Researcher: The target is endoribonuclease YbeY from Candidatus Yonathbacteria, possibly a single domain of it: MPTSVPFLALKDAALGSNYDLSLVFIDPKESQHLNTVHRGKDKPANILSFPLSKTSGEIFIDLKTARGQAPDFEQEFENFIAFLFVHGLFHLKGFDHSAIMERKERALCKKFNIKLAS

The starting nanobody, numbered sequentially along its chain, is: QVQLVETGGGLVQAGGSLRLSCAASGRTSSIYVYAWFRQAPGTEREFVALIDDDGDLTYADSVKGRFVISRDNDKNMAYLQMNSLKSEDTAIYYCGASRSYFPDFYGRPRAYPYWGQGTQVTVSS

Modelled complex:
């Protein structure tokens, strides 16, 4: 359990205190199932995010898969989870793959001392 | 560890074509995705195209219909065929790769732990 990650503070900073976020930690089997059903990919995903409405959404994190991936990014496990969570938050916010999104993610990570694979 | 080296950049007239190559070495048997990004002076690195291990393709709107990404897993290569080049395509082109499945985030540079040094593409009118 990534107890050092400030999930609520990150969520409030990115989405606002009135946003209804469901955060669920899942295993690789559950992750693969969700990924297959919603993305058509027969493999586990480290994180999945699903907007439900303008003010609500879901994030699922596969901690085991993410732990195996963190070394590639030269990040400690809890920092990598925080990094993934920030990405998920901005995906729920509706930003596309733009320079604006990258700057906002970088600013949030800096504010919360989350190391980026620069 | 994975190392990437881009080749094939150069100077080309508008309307012309170039083919970029990205040679991967190291632990290449487990590469999920290759991507091409580009960066013009004074801008952030911009997504161009990706190809995953299932062969699924994604293109930026600005290049769709003109650029074709492909990969050859036997040779550990990714390619970017650039056709109908415009002056706004001028940039340093970077190859990125990840061994991690990172859904909905592959258009973002931070999804890629491995990068090449870049190759310059200059399109003159």
């Amino acid at each position: 359990m990534p107890t050092s990650v400030p999930f609520l503070a990150l969520k409030d900073a990115a989405l606002g205190s009135n946003y209804d976020l469901s955060l669920v930690f899942i295993d690789p089997k559950e992750s693969q199932h969700l990924n297959t059903v919603h993305r058509g990919k027969d493999k586990p995903a480290n994180i999945l995010s699903f907007p439900l409405s303008k003010t609500s959404g879901e994030i699922f994190i596969d901690l085991k898969t993410a732990r195996g991936q963190a070394p590639d990014f030269e990040q400690e496990f809890e920092n990598f989870i925080a990094f993934l969570f920030v990405h998920g938050l901005f995906h729920l916010k509706g930003f596309d793959h733009s320079a604006i999104m990258e700057r906002k993610e970088r600013a949030l990570c800096k504010k919360f001392n989350i190391k980026l694979a620069s | 560890q994975v190392q990437l080296v881009e080749t094939g950049g150069g100077l080309v007239q508008a309307g012309g074509s170039l083919r970029l190559s990205c040679a991967a070495s190291g632990r290449t048997s487990s590469i999920y995705v290759y991507a091409w990004f580009r960066q013009a002076p004074g801008t952030e690195r911009e997504f161009v195209a990706l190809i995953d291990d299932d062969g699924d393709l994604t293109y930026a709107d600005s290049v769709k219909g003109r650029f074709v990404i492909s990969r050859d897993n036997d040779k550990n290569m990714a390619y970017l065929q650039m056709n109908s080049l415009k002056s706004e395509d001028t940039a340093i082109y970077y190859c990125g790769a990840s061994r991690s499945y990172f859904p909905d985030f592959y258009g973002r540079p931070r999804a890629y732990p491995y990068w090449g040094q870049g190759t310059q593409v200059t399109v003159s009118s």

Modeller: All structures and binding effects here are model predictions, and experiments might show something different.

Researcher: The first trial is Ser100Ala + Tyr101Leu + Gly107Arg, in the binder's CDR3. Ser100 touches the target's Gln69, Tyr101 hydrogen-bonds to Asn35 beside Lys41, Lys43 and Ala45, and Gly107 grazes His97. What happens?

Modeller: It is predicted to bind more tightly and becomes the incumbent. Ala100 meets the target's Phe73, and Arg107 rests against His97. Leu101 touches Pro44, while its backbone hydrogen-bonds to Gln69 and the Asn46 backbone. Smaller side chains may let the loop settle closer, though no change is tested alone.

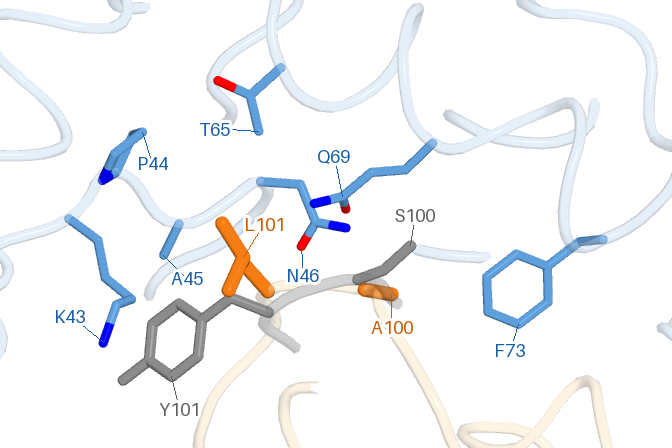
Tyr101Leu and Ser100Ala near the target's Pro44, Asn46, Gln69 and Phe73, with old side chains gray, new ones orange and target residues blue. The close-ups each come from a single predicted structure, whose polar contacts are dashed; some don't hold up in repeat predictions, and the text doesn't count them.

Researcher: What about Asp56Met + Asp104Leu? Asp56, in CDR2, forms a salt bridge with the target's Lys41. Asp104 pairs with Arg39 and touches His91.

Modeller: Predicted binding is much weaker, with no reliable placement of the binder. Hydrophobic side chains cannot supply either charge pair, which probably matters.

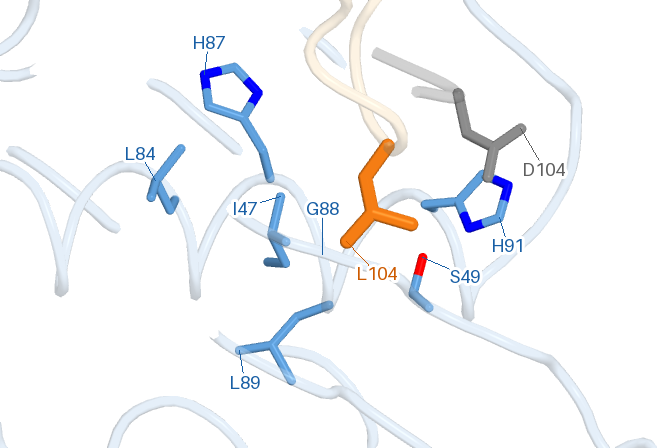
Asp104Leu, overlaid on the earlier pose, near the target's Ser49, His87 and His91.

Researcher: Next is Asp53Asn + Asp56Tyr + Arg99Asn + Leu101Arg. The first three positions pair with the target's Lys43, Lys41 and Asp72, respectively, and Leu101 touches Pro44.

Modeller: This greatly underperforms in silico, and its binding mode is uncertain. Besides removing salt bridges, it puts a positive charge near the target's lysines, where repulsion is plausible.

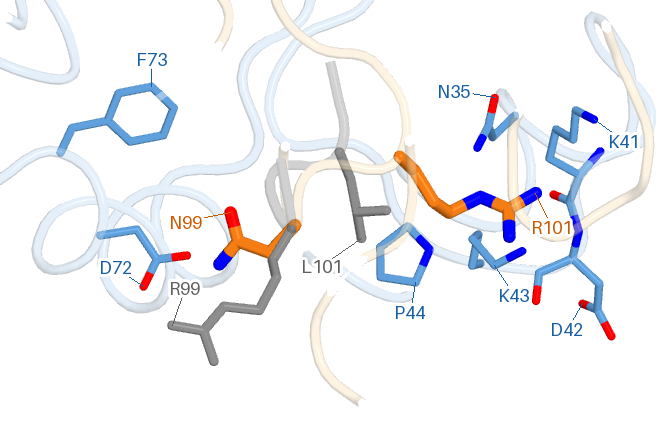
Leu101Arg and Arg99Asn, overlaid on the earlier pose, near the target's Lys41, Lys43 and Asp72.

Researcher: And Asp56Asn + Leu101Phe, again at the contacts with the target's Lys41 and Pro44?

Modeller: It is expected to be a far weaker binder, without a dependable pose. Asparagine keeps aspartate's shape but lacks its charge, and phenylalanine may crowd the loop. Either could be responsible.

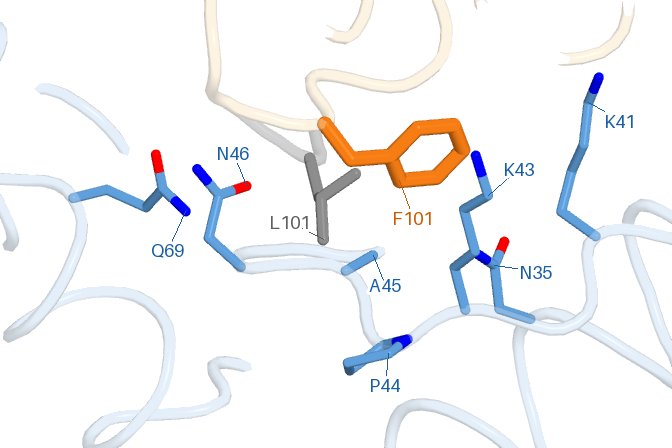
Leu101Phe near the target's Lys43, Pro44 and Asn46.

Researcher: How does Phe105Arg + Tyr114Phe fare? Phe105 lies against the target's Ile47, His87, Gly88 and His91, and Tyr114 hydrogen-bonds to Asp72.

Modeller: It is predicted to bind much more weakly, and no convincing complex emerges. Arginine may fit poorly where a ring lay, and phenylalanine lacks the hydroxyl that tyrosine can offer an aspartate.

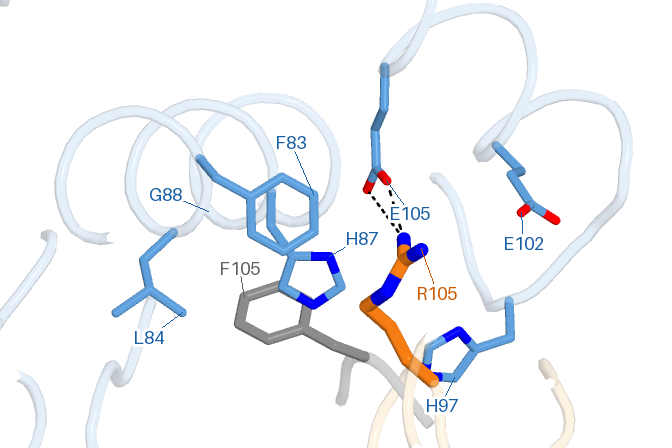
Phe105Arg near the target's Phe83, His87 and Glu105.

Researcher: Take Arg99Asp + Leu101Lys + Asp104Thr + Arg107Phe. In order, the old residues contact the target's Asp72, Pro44, Arg39 and His97.

Modeller: Predicted binding is far weaker, and the pose is unresolved. Asp99 would face the target's Asp72 and Lys101 would approach Lys43, so like charges may clash.

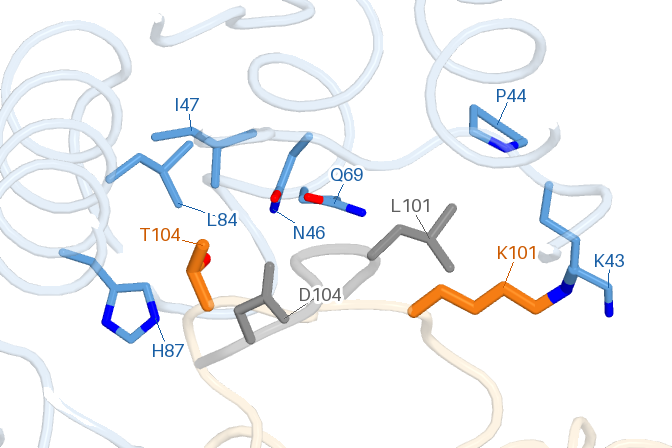
Leu101Lys and Asp104Thr near the target's Lys43, Pro44 and His87.

Researcher: What of Leu101His + Phe102Gln + Pro103Leu + Pro113Val? Leu101 touches the target's Pro44, and Phe102 meets Asn46, Phe73 and Leu84. Pro103 contacts Arg39, Ala45 and Leu48, while Pro113 meets Asp72 and Phe73.

Modeller: It underperforms heavily in silico, with no trustworthy pose. Glutamine is a polar substitute in a largely hydrophobic site, and losing the prolines may loosen CDR3.

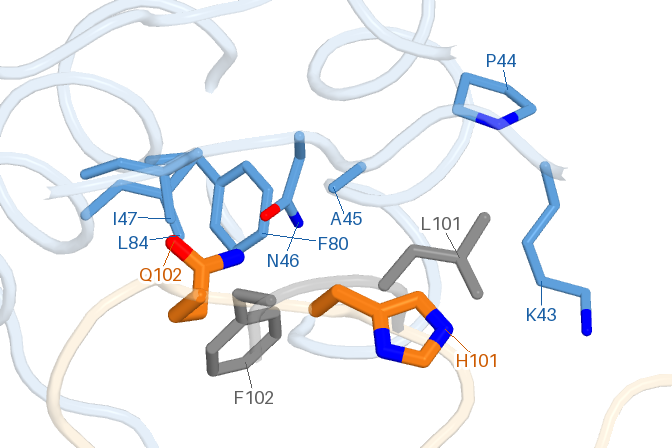
Leu101His and Phe102Gln, overlaid on the earlier pose, near the target's Pro44, Phe80 and Leu84.

Researcher: Now Tyr32Gln + Phe102Tyr + Asp104Ser + Tyr114Val. Tyr32, in CDR1, leans on the target's Lys43. The others contact Phe73 and Leu84, Arg39, and Asp72, respectively.

Modeller: A much weaker binder is expected, and its position is unclear. Burying a hydroxyl at position 102 could be costly, but the other changes also remove side chains that made contacts.

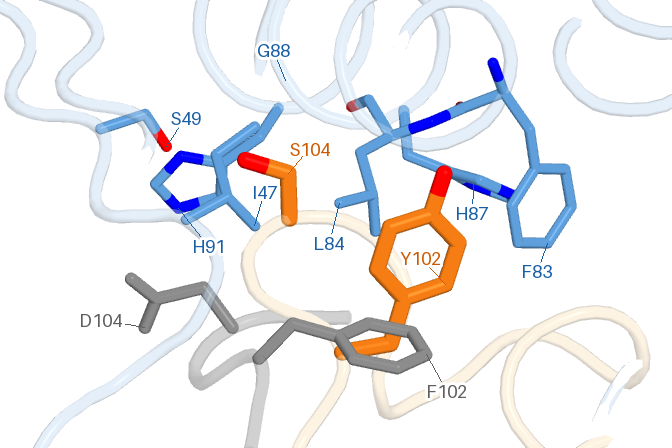
Phe102Tyr and Asp104Ser, overlaid on the earlier pose, near the target's Phe83, Leu84 and His91.

Researcher: Consider Asp104Ser + Arg107Gly + Arg108Ser. Asp104 pairs with the target's Arg39, Arg107 touches His97, and Arg108 pairs with Glu105.

Modeller: It is predicted to bind more weakly. Ser104 hydrogen-bonds to the target's Arg39 and Ser108 to Glu102, while Gly107 only brushes His97. These lighter contacts may not replace the old ones collectively.

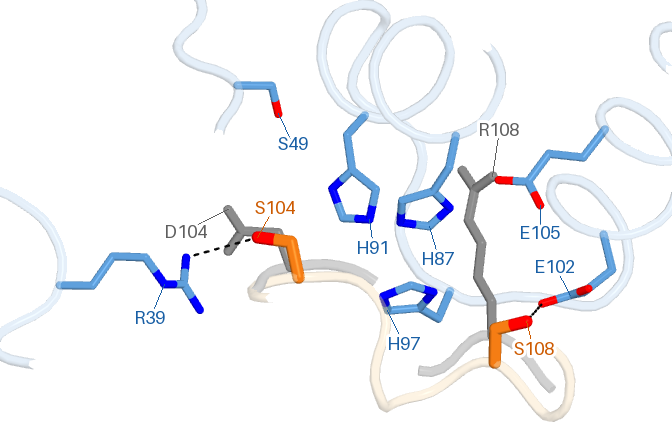
Arg108Ser and Asp104Ser near the target's Arg39, Glu102 and Glu105.

Researcher: What does Ser98Thr + Arg110Gln do? Ser98 grazes the target's Phe73. Arg110 touches Phe83, His87 and Leu116 and pairs with Glu105, but sits near Arg106.

Modeller: This outperforms the incumbent in silico and replaces it. Both new residues touch the target only lightly. The binder's Asp104 trades its salt bridge for hydrogen bonds to the target's His87 and His91. Relief of repulsion from Arg106 is a likely reason, although Thr98 may contribute.

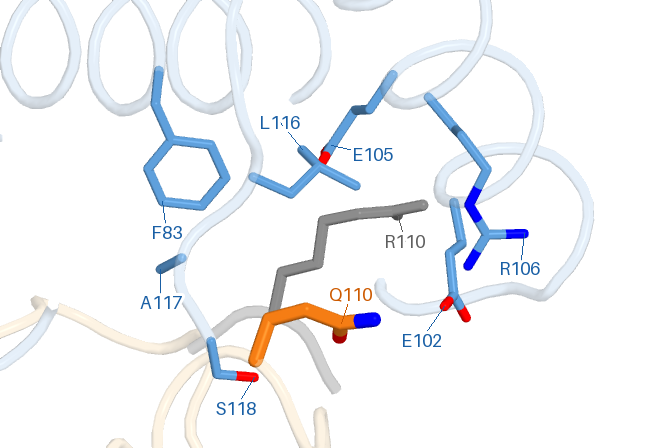
Arg110Gln near the target's Phe83, Glu105 and Arg106.

Researcher: And Ile31Lys + Phe105Tyr? Ile31, in CDR1, has no steady contact, and Phe105 now lies against the target's Phe83 and His87.

Modeller: Predicted binding is much weaker, with no credible pose. The old contacts do not explain so large a drop.

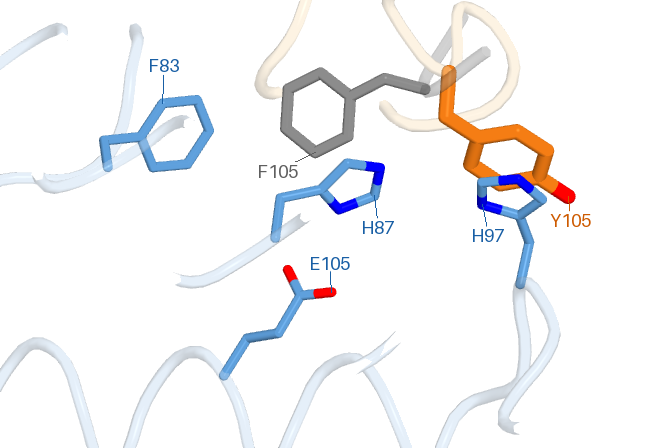
Phe105Tyr, overlaid on the earlier pose, near the target's Phe83, His87 and Glu105.

Researcher: How about Phe105Tyr + Tyr106Leu + Arg108Ser + Pro109Arg? Phe105 meets the target's Phe83 and His87, and Arg108 touches Glu102 and pairs with Glu105. The binder's Tyr106 and Pro109 make no lasting contact.

Modeller: It is expected to be a stronger binder and becomes the incumbent. Tyr105 keeps the ring contacts and hydrogen-bonds to the target's Glu105, perhaps standing in for Arg108, since Ser108 merely brushes Glu102. Leu106 and Arg109 make no steady contact. The binder's Phe102 gains the target's Phe83, and Asp104 regains Arg39. Given the previous trial, Tyr105's effect seems to depend on the accompanying changes.

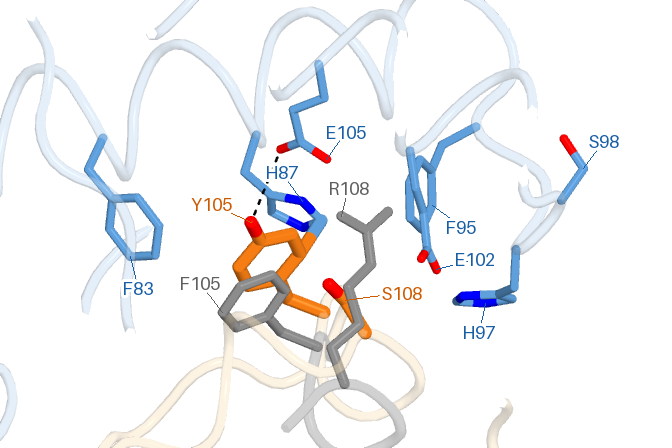
Phe105Tyr and Arg108Ser near the target's Phe83, His87, Glu102 and Glu105.

Researcher: Next comes Tyr105Thr + Ala111Phe. Tyr105 contacts the target's Phe83, His87 and Glu105, and Ala111 grazes Phe73.

Modeller: It is predicted to bind far more weakly. Thr105 only skims the target's His97, while Phe111 settles against His87 and His97. The binder's Leu101 and Gln110 lose hydrogen bonds to the target's Gln69 and Ala117. The new ring apparently fails to make up for the old one.

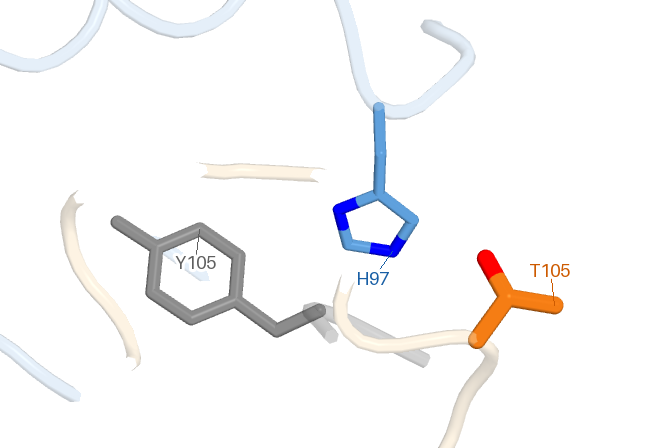
Tyr105Thr near the target's His97, with the old binder overlaid on the new pose.

Researcher: What about Ser29Phe + Ile31Lys in CDR1, together with Leu57Thr in CDR2? None of these positions holds a steady contact.

Modeller: Predicted binding is about the same, so the incumbent stays. The new residues make no steady contact either. Elsewhere, contacts with the target's Lys43, Pro44 and Phe73 give way to ones with Thr65, Gly68 and Gln69, seemingly an even trade.

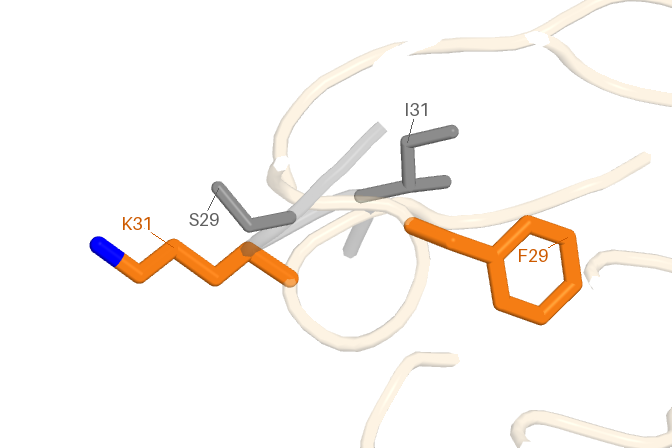
Ser29Phe and Ile31Lys, with the old binder overlaid on the new pose and no target residue close enough to draw.

Researcher: And just Ser29Phe + Ile31Lys, at those same non-contacting positions?

Modeller: It also matches the incumbent in silico, with the same contact shifts, so Leu57Thr appears neutral. Lys31 is tolerated here, leaving its earlier result with Phe105Tyr unexplained.

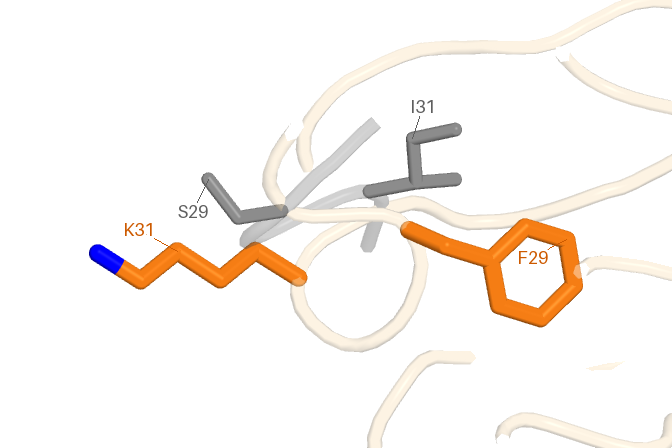
Ser29Phe and Ile31Lys, with the old binder overlaid on the new pose and no target residue nearby.

Researcher: Take Asp104Ser + Tyr105Phe + Gln110Asp. Asp104 pairs with the target's Arg39, Tyr105 hydrogen-bonds to Glu105, and Gln110 touches Phe83 and bonds to the Ala117 backbone.

Modeller: It is predicted to bind about as tightly, and the incumbent remains. Ser104 loses the salt bridge and Phe105 the hydrogen bond, though the ring still meets the target's Phe83 and His87. Asp110 forms a salt bridge with Arg106, which may offset those losses.

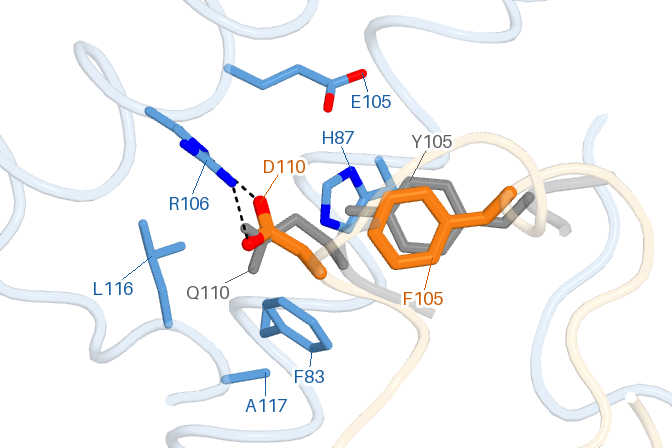
Gln110Asp and Tyr105Phe near the target's Phe83, His87 and Arg106.

Researcher: What happens with Phe102Leu + Pro103Tyr + Asp104Glu + Tyr114His? Phe102 sits among the target's Asn46, Phe73, Phe80, Phe83 and Leu84. Pro103 touches Ala45, Asp104 pairs with Arg39, and Tyr114 bonds to Asp72.

Modeller: It greatly underperforms in silico. Tyr103 hydrogen-bonds to the target's Asn35, and Glu104 keeps Arg39 while reaching Ser49. However, Leu102 loses the target's phenylalanines, His114 hardly reaches Asp72, and Tyr105 loses its hydrogen bond. Added polar contacts probably cannot repay the lost aromatic packing.

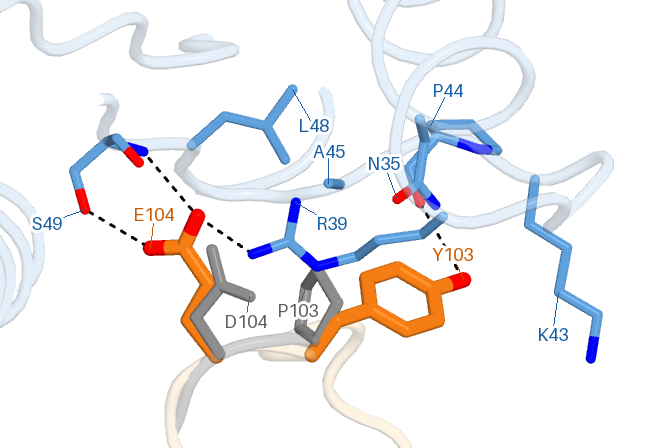
Asp104Glu and Pro103Tyr near the target's Asn35, Arg39 and Ser49.

Researcher: And Asp54Leu + Arg99Phe + Ser108Lys? Asp54, in CDR2, pairs with the target's Lys43, Arg99 pairs with Asp72, and Ser108 brushes Glu102.

Modeller: This is expected to be a much weaker binder, with no reliable docking. Replacing salt bridges with hydrophobic groups is a plausible cause.

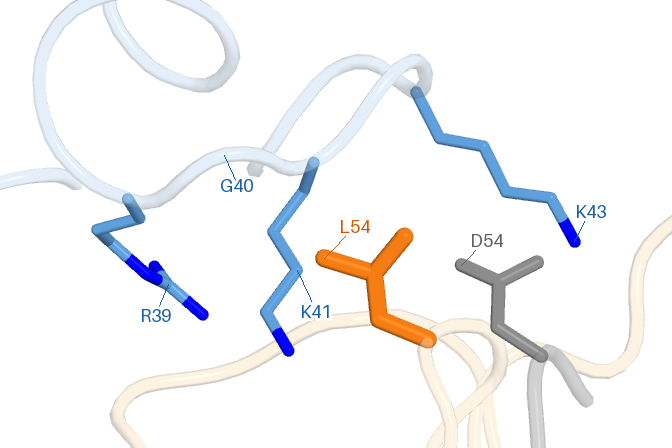
Asp54Leu near the target's Arg39, Lys41 and Lys43.

Researcher: Which design is best overall?

Modeller: The incumbent from the twelfth trial, carrying Ser98Thr + Ser100Ala + Tyr101Leu + Phe105Tyr + Tyr106Leu + Gly107Arg + Arg108Ser + Pro109Arg + Arg110Gln. It is predicted to bind far more tightly than the start, with a confidently modelled interface.

Its sequence is: QVQLVETGGGLVQAGGSLRLSCAASGRTSSIYVYAWFRQAPGTEREFVALIDDDGDLTYADSVKGRFVISRDNDKNMAYLQMNSLKSEDTAIYYCGATRALFPDYLRSRQAYPYWGQGTQVTVSS

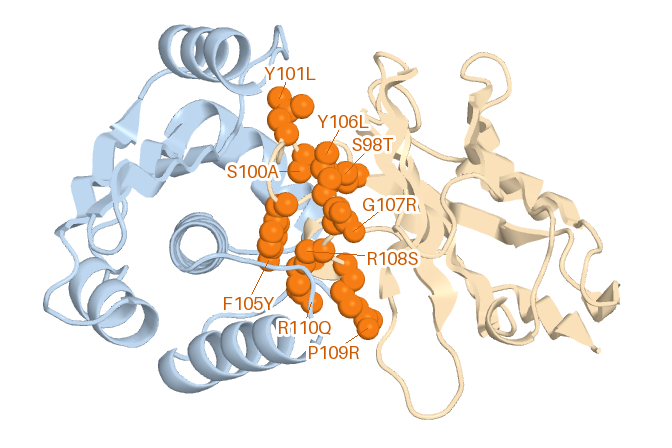
The final complex, with the target pale blue, the binder pale orange and side chains that differ from the start as orange spheres.

Researcher: So what does this target want from a binder?

Modeller: The predictions favor aromatic packing in CDR3, surrounded by matched charges. The binder's Phe102 fills the patch formed by the target's Phe73, Phe80, Phe83 and Leu84. A tyrosine or phenylalanine at binder position 105 covers the target's Phe83 and His87. Ala100, Leu101 and the prolines at 103 and 113 complete the binder's packing.

Around these, the binder's aspartates at 52, 53, 54 and 56 meet the target's Lys41 and Lys43, and its framework Glu44 meets the target's Arg106. The binder's Arg99 and Tyr114 hold the target's Asp72. Asp104 suits the target's Arg39, though serine is tolerated in one combination. Binder position 110, near the target's Arg106, favors a neutral polar or acidic side chain.

The predictions argue against removing the CDR2 acids or Arg99, replacing Phe102, losing the ring at 105, or putting aromatic or positive side chains at 101. Every trial combines changes, so these preferences remain inferences.